# Edits to a minibinder against a DUF2787 protein

The target was a DUF2787 domain-containing protein from Vibrionaceae, possibly represented here by a single domain.

Target sequence: MSTLLFHPSSLPVSDKLHALLNNHFQQQLTQCESIAQSTYLTFNFRDSSYSSEAGGFHPVEIAMTQISSGLWNVEYITDFAYVGSVYPELARCLDFDFRDQAFFTEFGGWSPIKGNYSAVEMFELWQDNFLNYIDMEAFDSISITS

Starting binder sequence: MKDVDDFKEALAEYFEPPEQSPFNLIKLALVLEGFVFSEPDKEEVRAIVEAYIEEHITDPDAAEYMRQQLKRLGLGE

Predicted complex (target, then binder):
Amino acid sequence: MSTLLFHPSSLPVSDKLHALLNNHFQQQLTQCESIAQSTYLTFNFRDSSYSSEAGGFHPVEIAMTQISSGLWNVEYITDFAYVGSVYPELARCLDFDFRDQAFFTEFGGWSPIKGNYSAVEMFELWQDNFLNYIDMEAFDSISITS
Amino acid sequence: MKDVDDFKEALAEYFEPPEQSPFNLIKLALVLEGFVFSEPDKEEVRAIVEAYIEEHITDPDAAEYMRQQLKRLGLGE
Repeated sequence: MSTLLFHPSSLPVSDKLHALLNNHFQQQLTQCESIAQSTYLTFNFRDSSYSSEAGGFHPVEIAMTQISSGLWNVEYITDFAYVGSVYPELARCLDFDFRDQAFFTEFGGWSPIKGNYSAVEMFELWQDNFLNYIDMEAFDSISITS
Repeated sequence: MKDVDDFKEALAEYFEPPEQSPFNLIKLALVLEGFVFSEPDKEEVRAIVEAYIEEHITDPDAAEYMRQQLKRLGLGE
């Protein structure tokens, strides 16, 4: 339960989120040993019933890199939504990029994180929602790839 | 505990007077996402958000964004 340690991020990534990532990593190790040696991991959270017609829970991707033995950085967190009325396609809706210290919003584009209260505010709202969705078991597919 | 009256309070506290910044629209969507409404309450919440869009959102792309969020959350027509 504690084989992954996390370096602090420039936004307030909670211990609950870190614990979630670690818990799913430990579960995946029992099924796929290849992630044990990876220095880059991508977590994908999916609601298989999500569609532009039915609605549902946005797909989420969280990427992280190992910066030293057992110590990881969260690289980015991306939230996707269907966009377009005639031919909807899945596109980035929010993105918190810790690597480049920027965040993306659909109408605002990319903006710096540093010194930006909107980035902190949006991240905290997003994170609270996401963790609540996890508690509700809203995502029926959670996978880790390298 | 999280019902339409709580949403009305959140809307008034965060978004009055209204601002037309892209960040405020994303924040409204995120606040709305934080609620889980009963089926009867969904109709009232939809009406509240539609009235907000009509009164305060002049950018048609921003209005469409908010309507898509309503649809995504099961609050659309």

All structures and outcomes below come from prediction rather than measurement, and real binding may differ.

## F23I + K27L + L30V

The first variant, F23I + K27L + L30V, was predicted to impair binding and yielded no reliable complex. All three edits lay in the binder's second helix. Phe23 had rested against the target's Phe103, Thr105, Ser118 and Met122, while Lys27 had formed a salt bridge with target Glu121. Leu30 had nestled among target Leu94, Met122, Leu125 and Trp126. The replacements stayed hydrophobic or became so, which suggested that shape or charge also mattered. The starting design remained the incumbent.

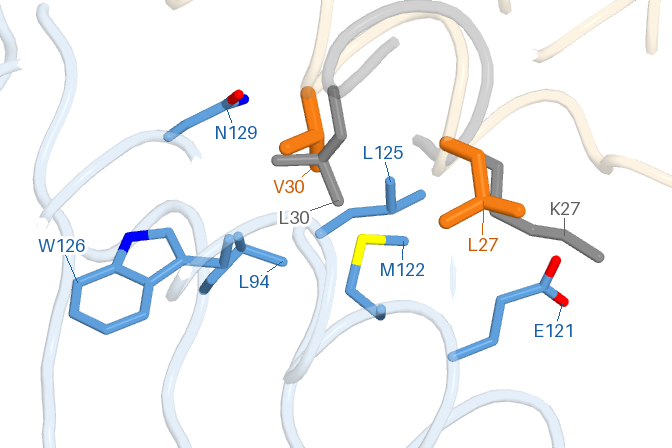
L30V and K27L near target Leu94, Glu121, Met122 and Leu125, with old side chains gray, new ones orange and target residues blue. Each close-up shows one of several predicted models, with close polar atoms joined by dashes; the text goes by what most predictions agree on, which may be fewer bonds.

## Y14K + V31I + G34H

Y14K + V31I + G34H left the modelled interaction about the same. Lys14, in the binder's first helix, leaned on target Glu121 and Leu125, where tyrosine had only grazed Glu121. In the second helix, His34 met target Asp128 and hydrogen-bonded to Asn129, but Ile31 loosened valine's contact with target Leu125. Gains and losses may have cancelled, and the edits were dropped.

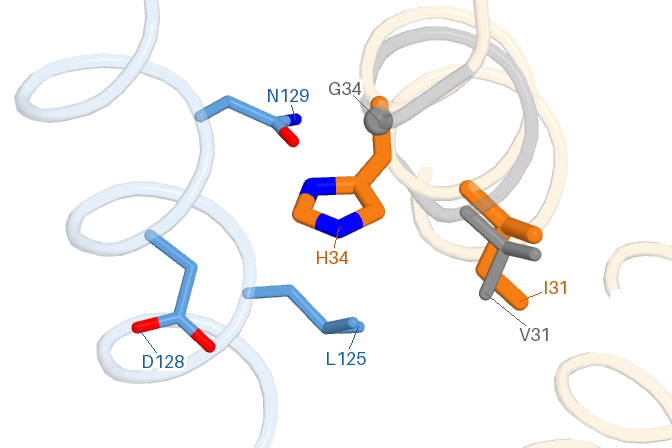
G34H and V31I beside target Leu125, Asp128 and Asn129.

## K2I + F23L

The pair K2I + F23L was expected to hurt and was discarded without a dependable pose. Binder Lys2, in a loop, had made no lasting contact with the target. Suspicion therefore fell on position 23, where leucine probably could not match the broad face that a phenyl ring offered to target Phe103 and Met122.

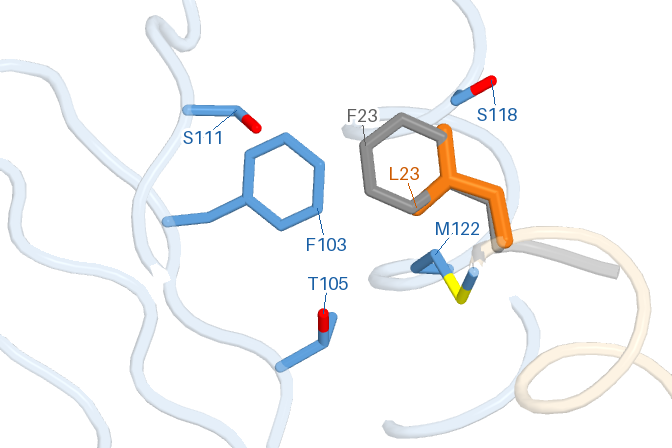
F23L among target Phe103, Thr105, Ser118 and Met122.

## F37I

F37I made no appreciable difference to predicted binding. In the binder's second helix, Phe37 had lacked a steady partner, whereas isoleucine settled against target Asn132 and Tyr133. Meanwhile, binder Glu33 traded its backbone hydrogen bond with Tyr133 for packing, and binder Phe23 lost touch with target Thr105. These shifts may have offset the new contacts, and the incumbent stood.

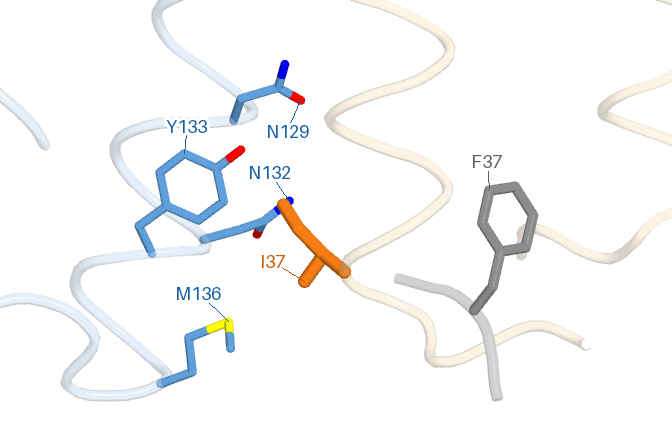
F37I near target Asn132 and Tyr133, with the old binder laid onto the new pose.

## K27E + L30D

With K27E + L30D, the modelled interaction got much weaker, and no credible complex emerged. Binder Glu27 would have faced the like charge of target Glu121, while Asp30 would have pushed a carboxylate toward the nonpolar Leu94, Met122 and Leu125 of the target. Either repulsion or the cost of burying a charge could have explained the loss. Neither edit was kept.

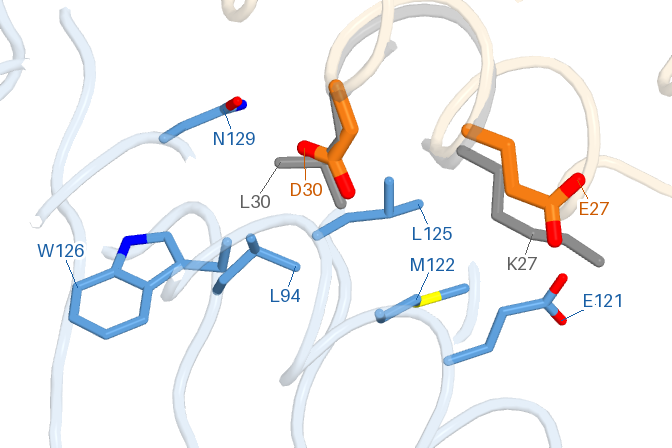
L30D and K27E on the earlier design's pose, near target Leu94, Glu121, Met122 and Leu125.

## K27Y

On its own, K27Y was predicted to impair binding, leaving the pose uncertain. The binder's lysine had laid its carbon chain along target Met122 and Leu125 and paired its charged tip with Glu121. Tyrosine offered neither that charge nor that flexibility. Since the variants with leucine and glutamate here had also lost ground, a slender cation seemed the best fit, and lysine stayed.

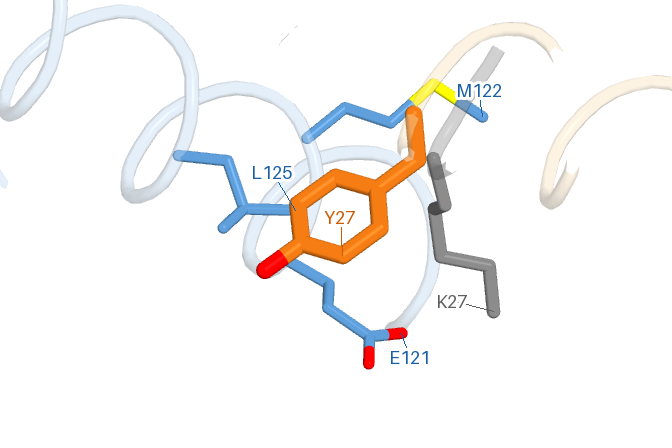
K27Y on the earlier design's pose, beside target Glu121, Met122 and Leu125.

## G34Q

G34Q was expected neither to help nor to hurt. Binder Gly34 had just brushed target Asn129, and glutamine reached only lightly toward target Leu125, Asp128 and Asn129. As with histidine earlier, there was apparently room for a polar side chain but little reward for one. The incumbent was unchanged.

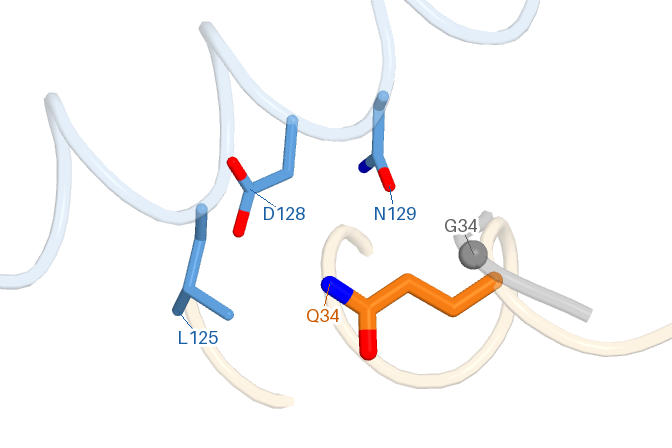
G34Q beside target Leu125, Asp128 and Asn129.

## E33L + K71N + R72I

The modelled interaction weakened with E33L + K71N + R72I, which could not be placed confidently and was set aside. Binder Glu33 had been linked to target Tyr133 by a backbone hydrogen bond. In the binder's fourth helix, Lys71 had skimmed target Ser52 and Glu53, and Arg72 had packed against and hydrogen-bonded to target His58. Isoleucine lacked arginine's reach and polar tip, but its effect could not be separated from the other edits.

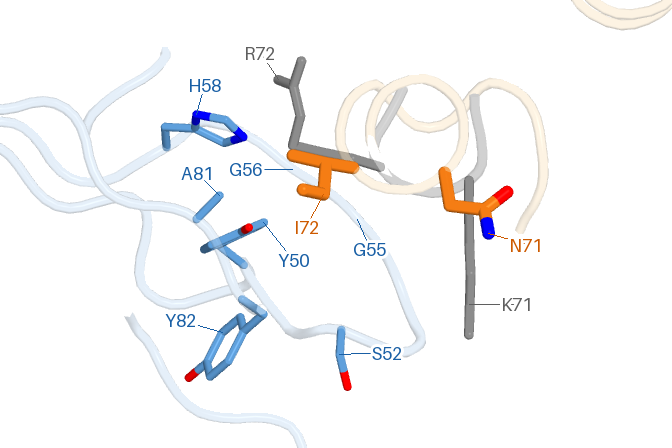
R72I and K71N on the earlier design's pose, near target Tyr50, Ser52, Gly56 and His58.

## R72M

Predicted binding held roughly steady with R72M. Binder Met72 gave up arginine's contacts with target His58 and lay against target Gly56 instead. The hydrogen bond to His58 thus seemed dispensable in this design, perhaps because another long, flexible side chain could find its own resting place. With nothing gained, arginine was retained.

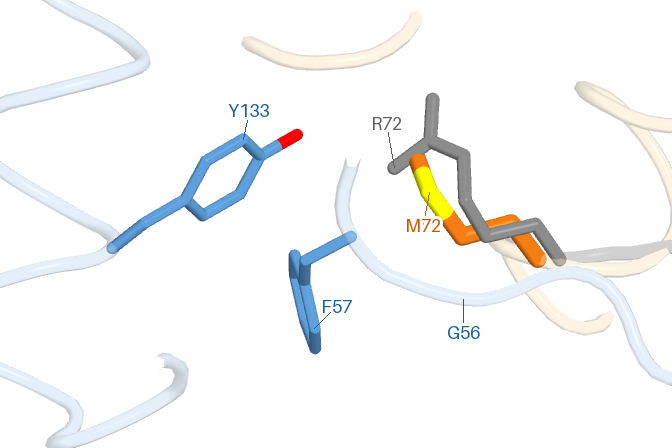
R72M near target Gly56, Phe57 and Tyr133, with the old binder laid onto the new pose.

## P22D + F37I + Q68K

P22D + F37I + Q68K was predicted to improve binding and became the incumbent. In the binder's second helix, Asp22 kept proline's contact with target Phe107, though not Gly108, and Ile37 lay against target Asn129, Asn132 and Tyr133. In the fourth helix, Lys68 formed a salt bridge with target Glu106, where glutamine had found no stable partner. Binder Lys27 also gained a hydrogen bond to target Ser118, while binder Glu33 again exchanged its backbone bond to Tyr133 for packing. Because F37I alone had been neutral, the gain probably required at least one of its companions.

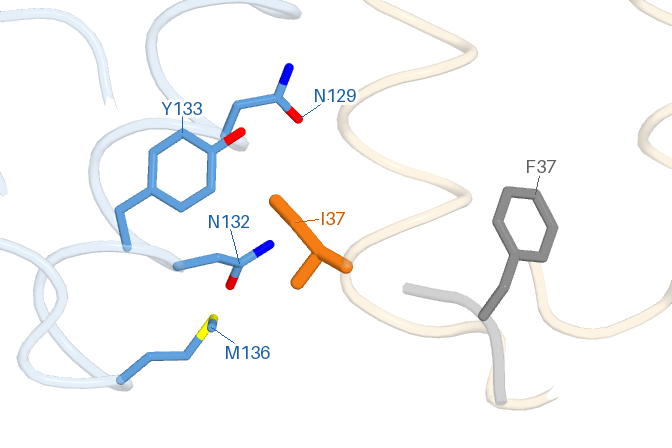
F37I near target Asn129, Asn132 and Tyr133, with the old binder laid onto the new pose.

## Y65R + R72L

Y65R + R72L was expected to hurt considerably and produced no trustworthy pose. Both edits lay in the binder's fourth helix. Tyr65 had rested on target Glu106 and Phe107, and Arg72 by now touched target Tyr50 and hydrogen-bonded to His58 and, backbone to backbone, to Gly56. Losing the aromatic contact with Phe107, shortening residue 72, or both could have been responsible. The incumbent stayed.

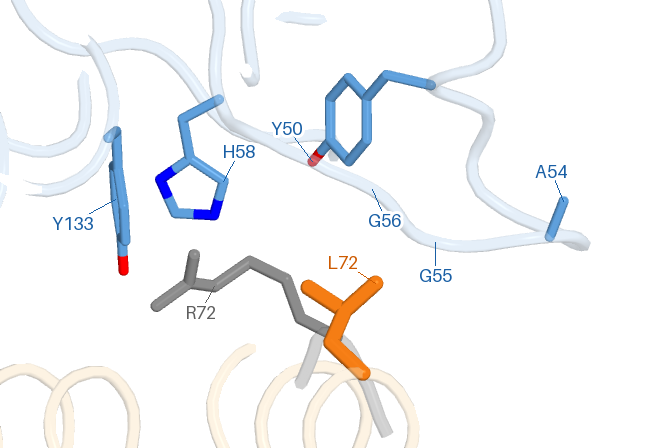
R72L near target Tyr50, Gly55, Gly56 and His58.

## E16D

The modelled interaction got stronger with E16D, and the edit was carried forward. This shortened an acidic side chain in the binder's first helix, where neither residue steadily touched the target. Elsewhere, binder Lys27 lost its contacts with target Ser118 and Met122. The contacts did not explain the gain.

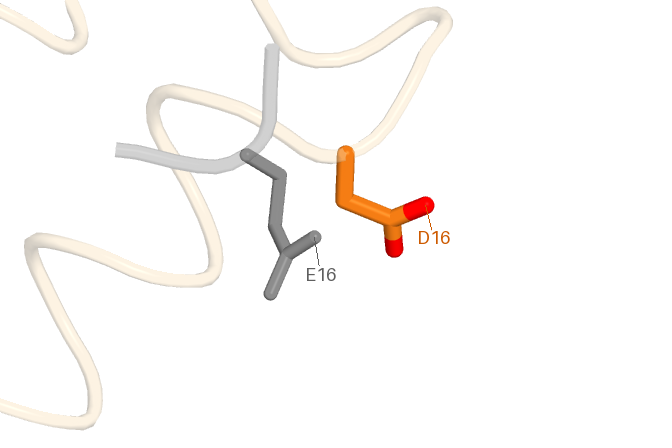
E16D, with the old binder laid onto the new pose and no target residue close enough to draw.

## F7L + F23I

A large drop in predicted binding followed F7L + F23I, and the variant, lacking a reliable pose, was discarded. Binder Phe7, in the first helix, had no regular contact with the target, although it might have supported the binder's fold. Ile23 again removed the ring that had met target Phe103 and Met122. A shorter, branched side chain probably filled that space poorly.

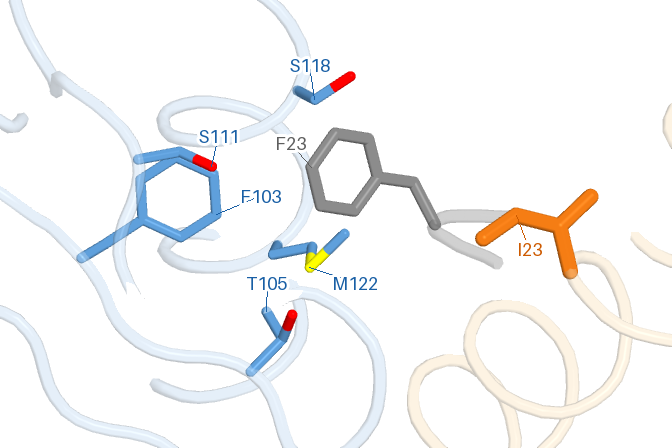
F23I on the earlier design's pose, among target Phe103, Thr105, Ser118 and Met122.

## P17D

P17D was expected to help, and this variant took over as the incumbent. Position 17 lay in the binder loop after the first helix and made no persistent target contact as either proline or aspartate. Removing proline's ring might have let the loop relax, but the contacts offered no explanation.

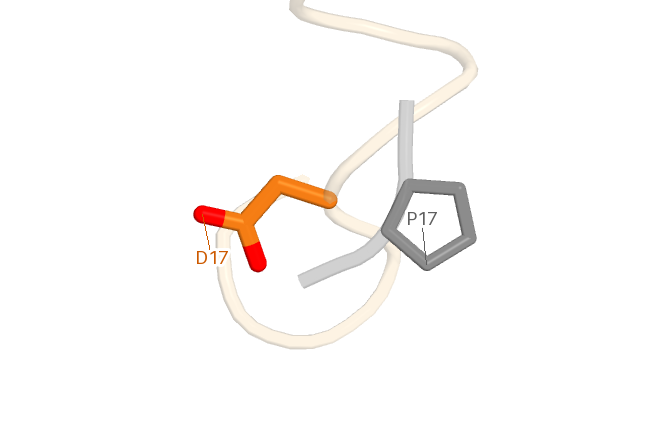
P17D, with no target residue close enough to draw.

## E9K + F15V

E9K + F15V was predicted to improve binding greatly, and both edits joined the incumbent. They reversed a charge and shrank a hydrophobic side chain in the binder's first helix. Neither position engaged the target before or after, and elsewhere binder Ile26 lost its contact with target Thr105. An effect on the binder's own fold was plausible, though neither edit could be credited alone.

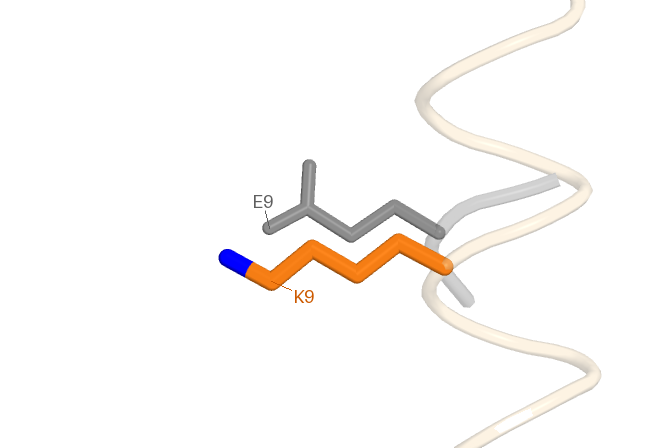
E9K, with no target residue close enough to draw.

## L30I + Y65Q + R72H

The modelled interaction became far weaker with L30I + Y65Q + R72H, which had no convincing pose and was not kept. Binder Leu30 had fitted against target Leu94, Met122 and Leu125, and isoleucine branched closer to the backbone, as valine had. Gln65 removed the ring lying on target Phe107. His72 was probably too short to reproduce arginine's spread across target Tyr50, Gly55, Gly56 and His58. Any of these could have contributed.

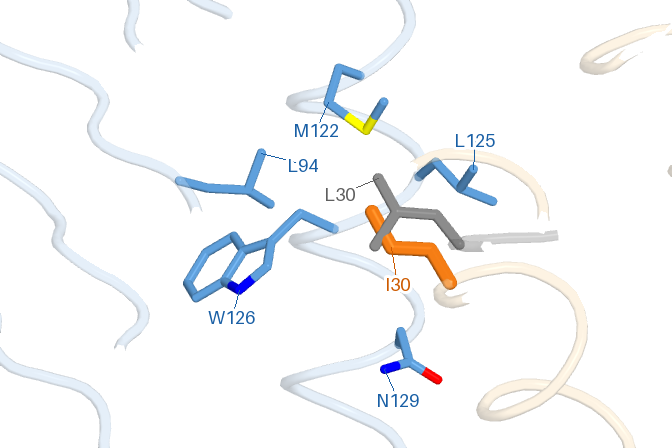
L30I among target Leu94, Met122, Leu125 and Trp126.

## F23L + V31R + E33Q

F23L + V31R + E33Q was predicted to impair binding severely, leaving the incumbent in place. Binder Leu23 still met target Ser118 and Met122 but no longer reached Phe103. Arg31 kept valine's contact with target Leu125, and Gln33 hydrogen-bonded to target Asn129 instead of Tyr133. Although binder Ile26 regained target Thr105, binder Leu30 slipped from target Leu94, and binder Arg72 from target Tyr50 and Gly55. The lost Phe103 contact supported the case for a ring at position 23, without isolating it.

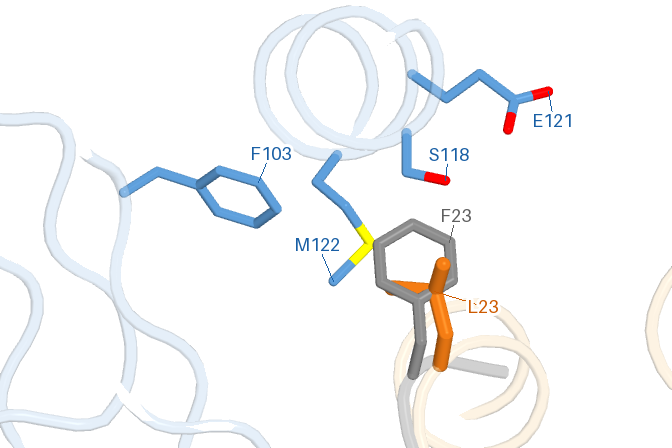
F23L near target Phe103, Ser118 and Met122.

## What the target wants from a binder

The best design carried E9K + F15V + E16D + P17D + P22D + F37I + Q68K. It had a confidently modelled interface and was predicted to bind far better than the starting design.

Final binder sequence: MKDVDDFKKALAEYVDDPEQSDFNLIKLALVLEGFVISEPDKEEVRAIVEAYIEEHITDPDAAEYMRKQLKRLGLGE

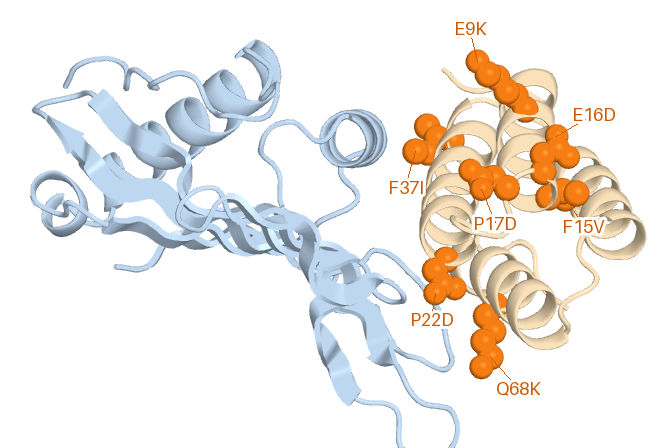
The final complex, with the target pale blue, the binder pale orange and the side chains that differ from the start as orange spheres.

The predictions favored a binder helix that presented an aromatic Phe23 to target Phe103 and Met122, and Leu30 to target Leu94, Met122 and Leu125. Every variant that altered either residue fared worse, although always alongside other edits. Between them, a flexible, positive Lys27 suited target Glu121. Binder Ile26 and Val31 added nonpolar packing, Glu33 hydrogen-bonded to target Tyr133, and Ile37 extended the contact to target Met136.

Target Phe107 was covered by binder Asp22, Leu25, Ile26 and Tyr65, and the predictions favored keeping that tyrosine's ring. Toward the target loop around Gly56 and His58, they preferred a long side chain at binder position 72, with methionine matching arginine in the starting design. The salt bridge from binder Lys68 did not persist in the final model.

The changes to avoid, by these predictions, were smaller aliphatic residues at binder position 23, beta-branching or charge at 30, and loss of the positive charge at 27. The later predicted gains came from the binder's first helix and the following loop, so positions with no steady target contact also merited exploration.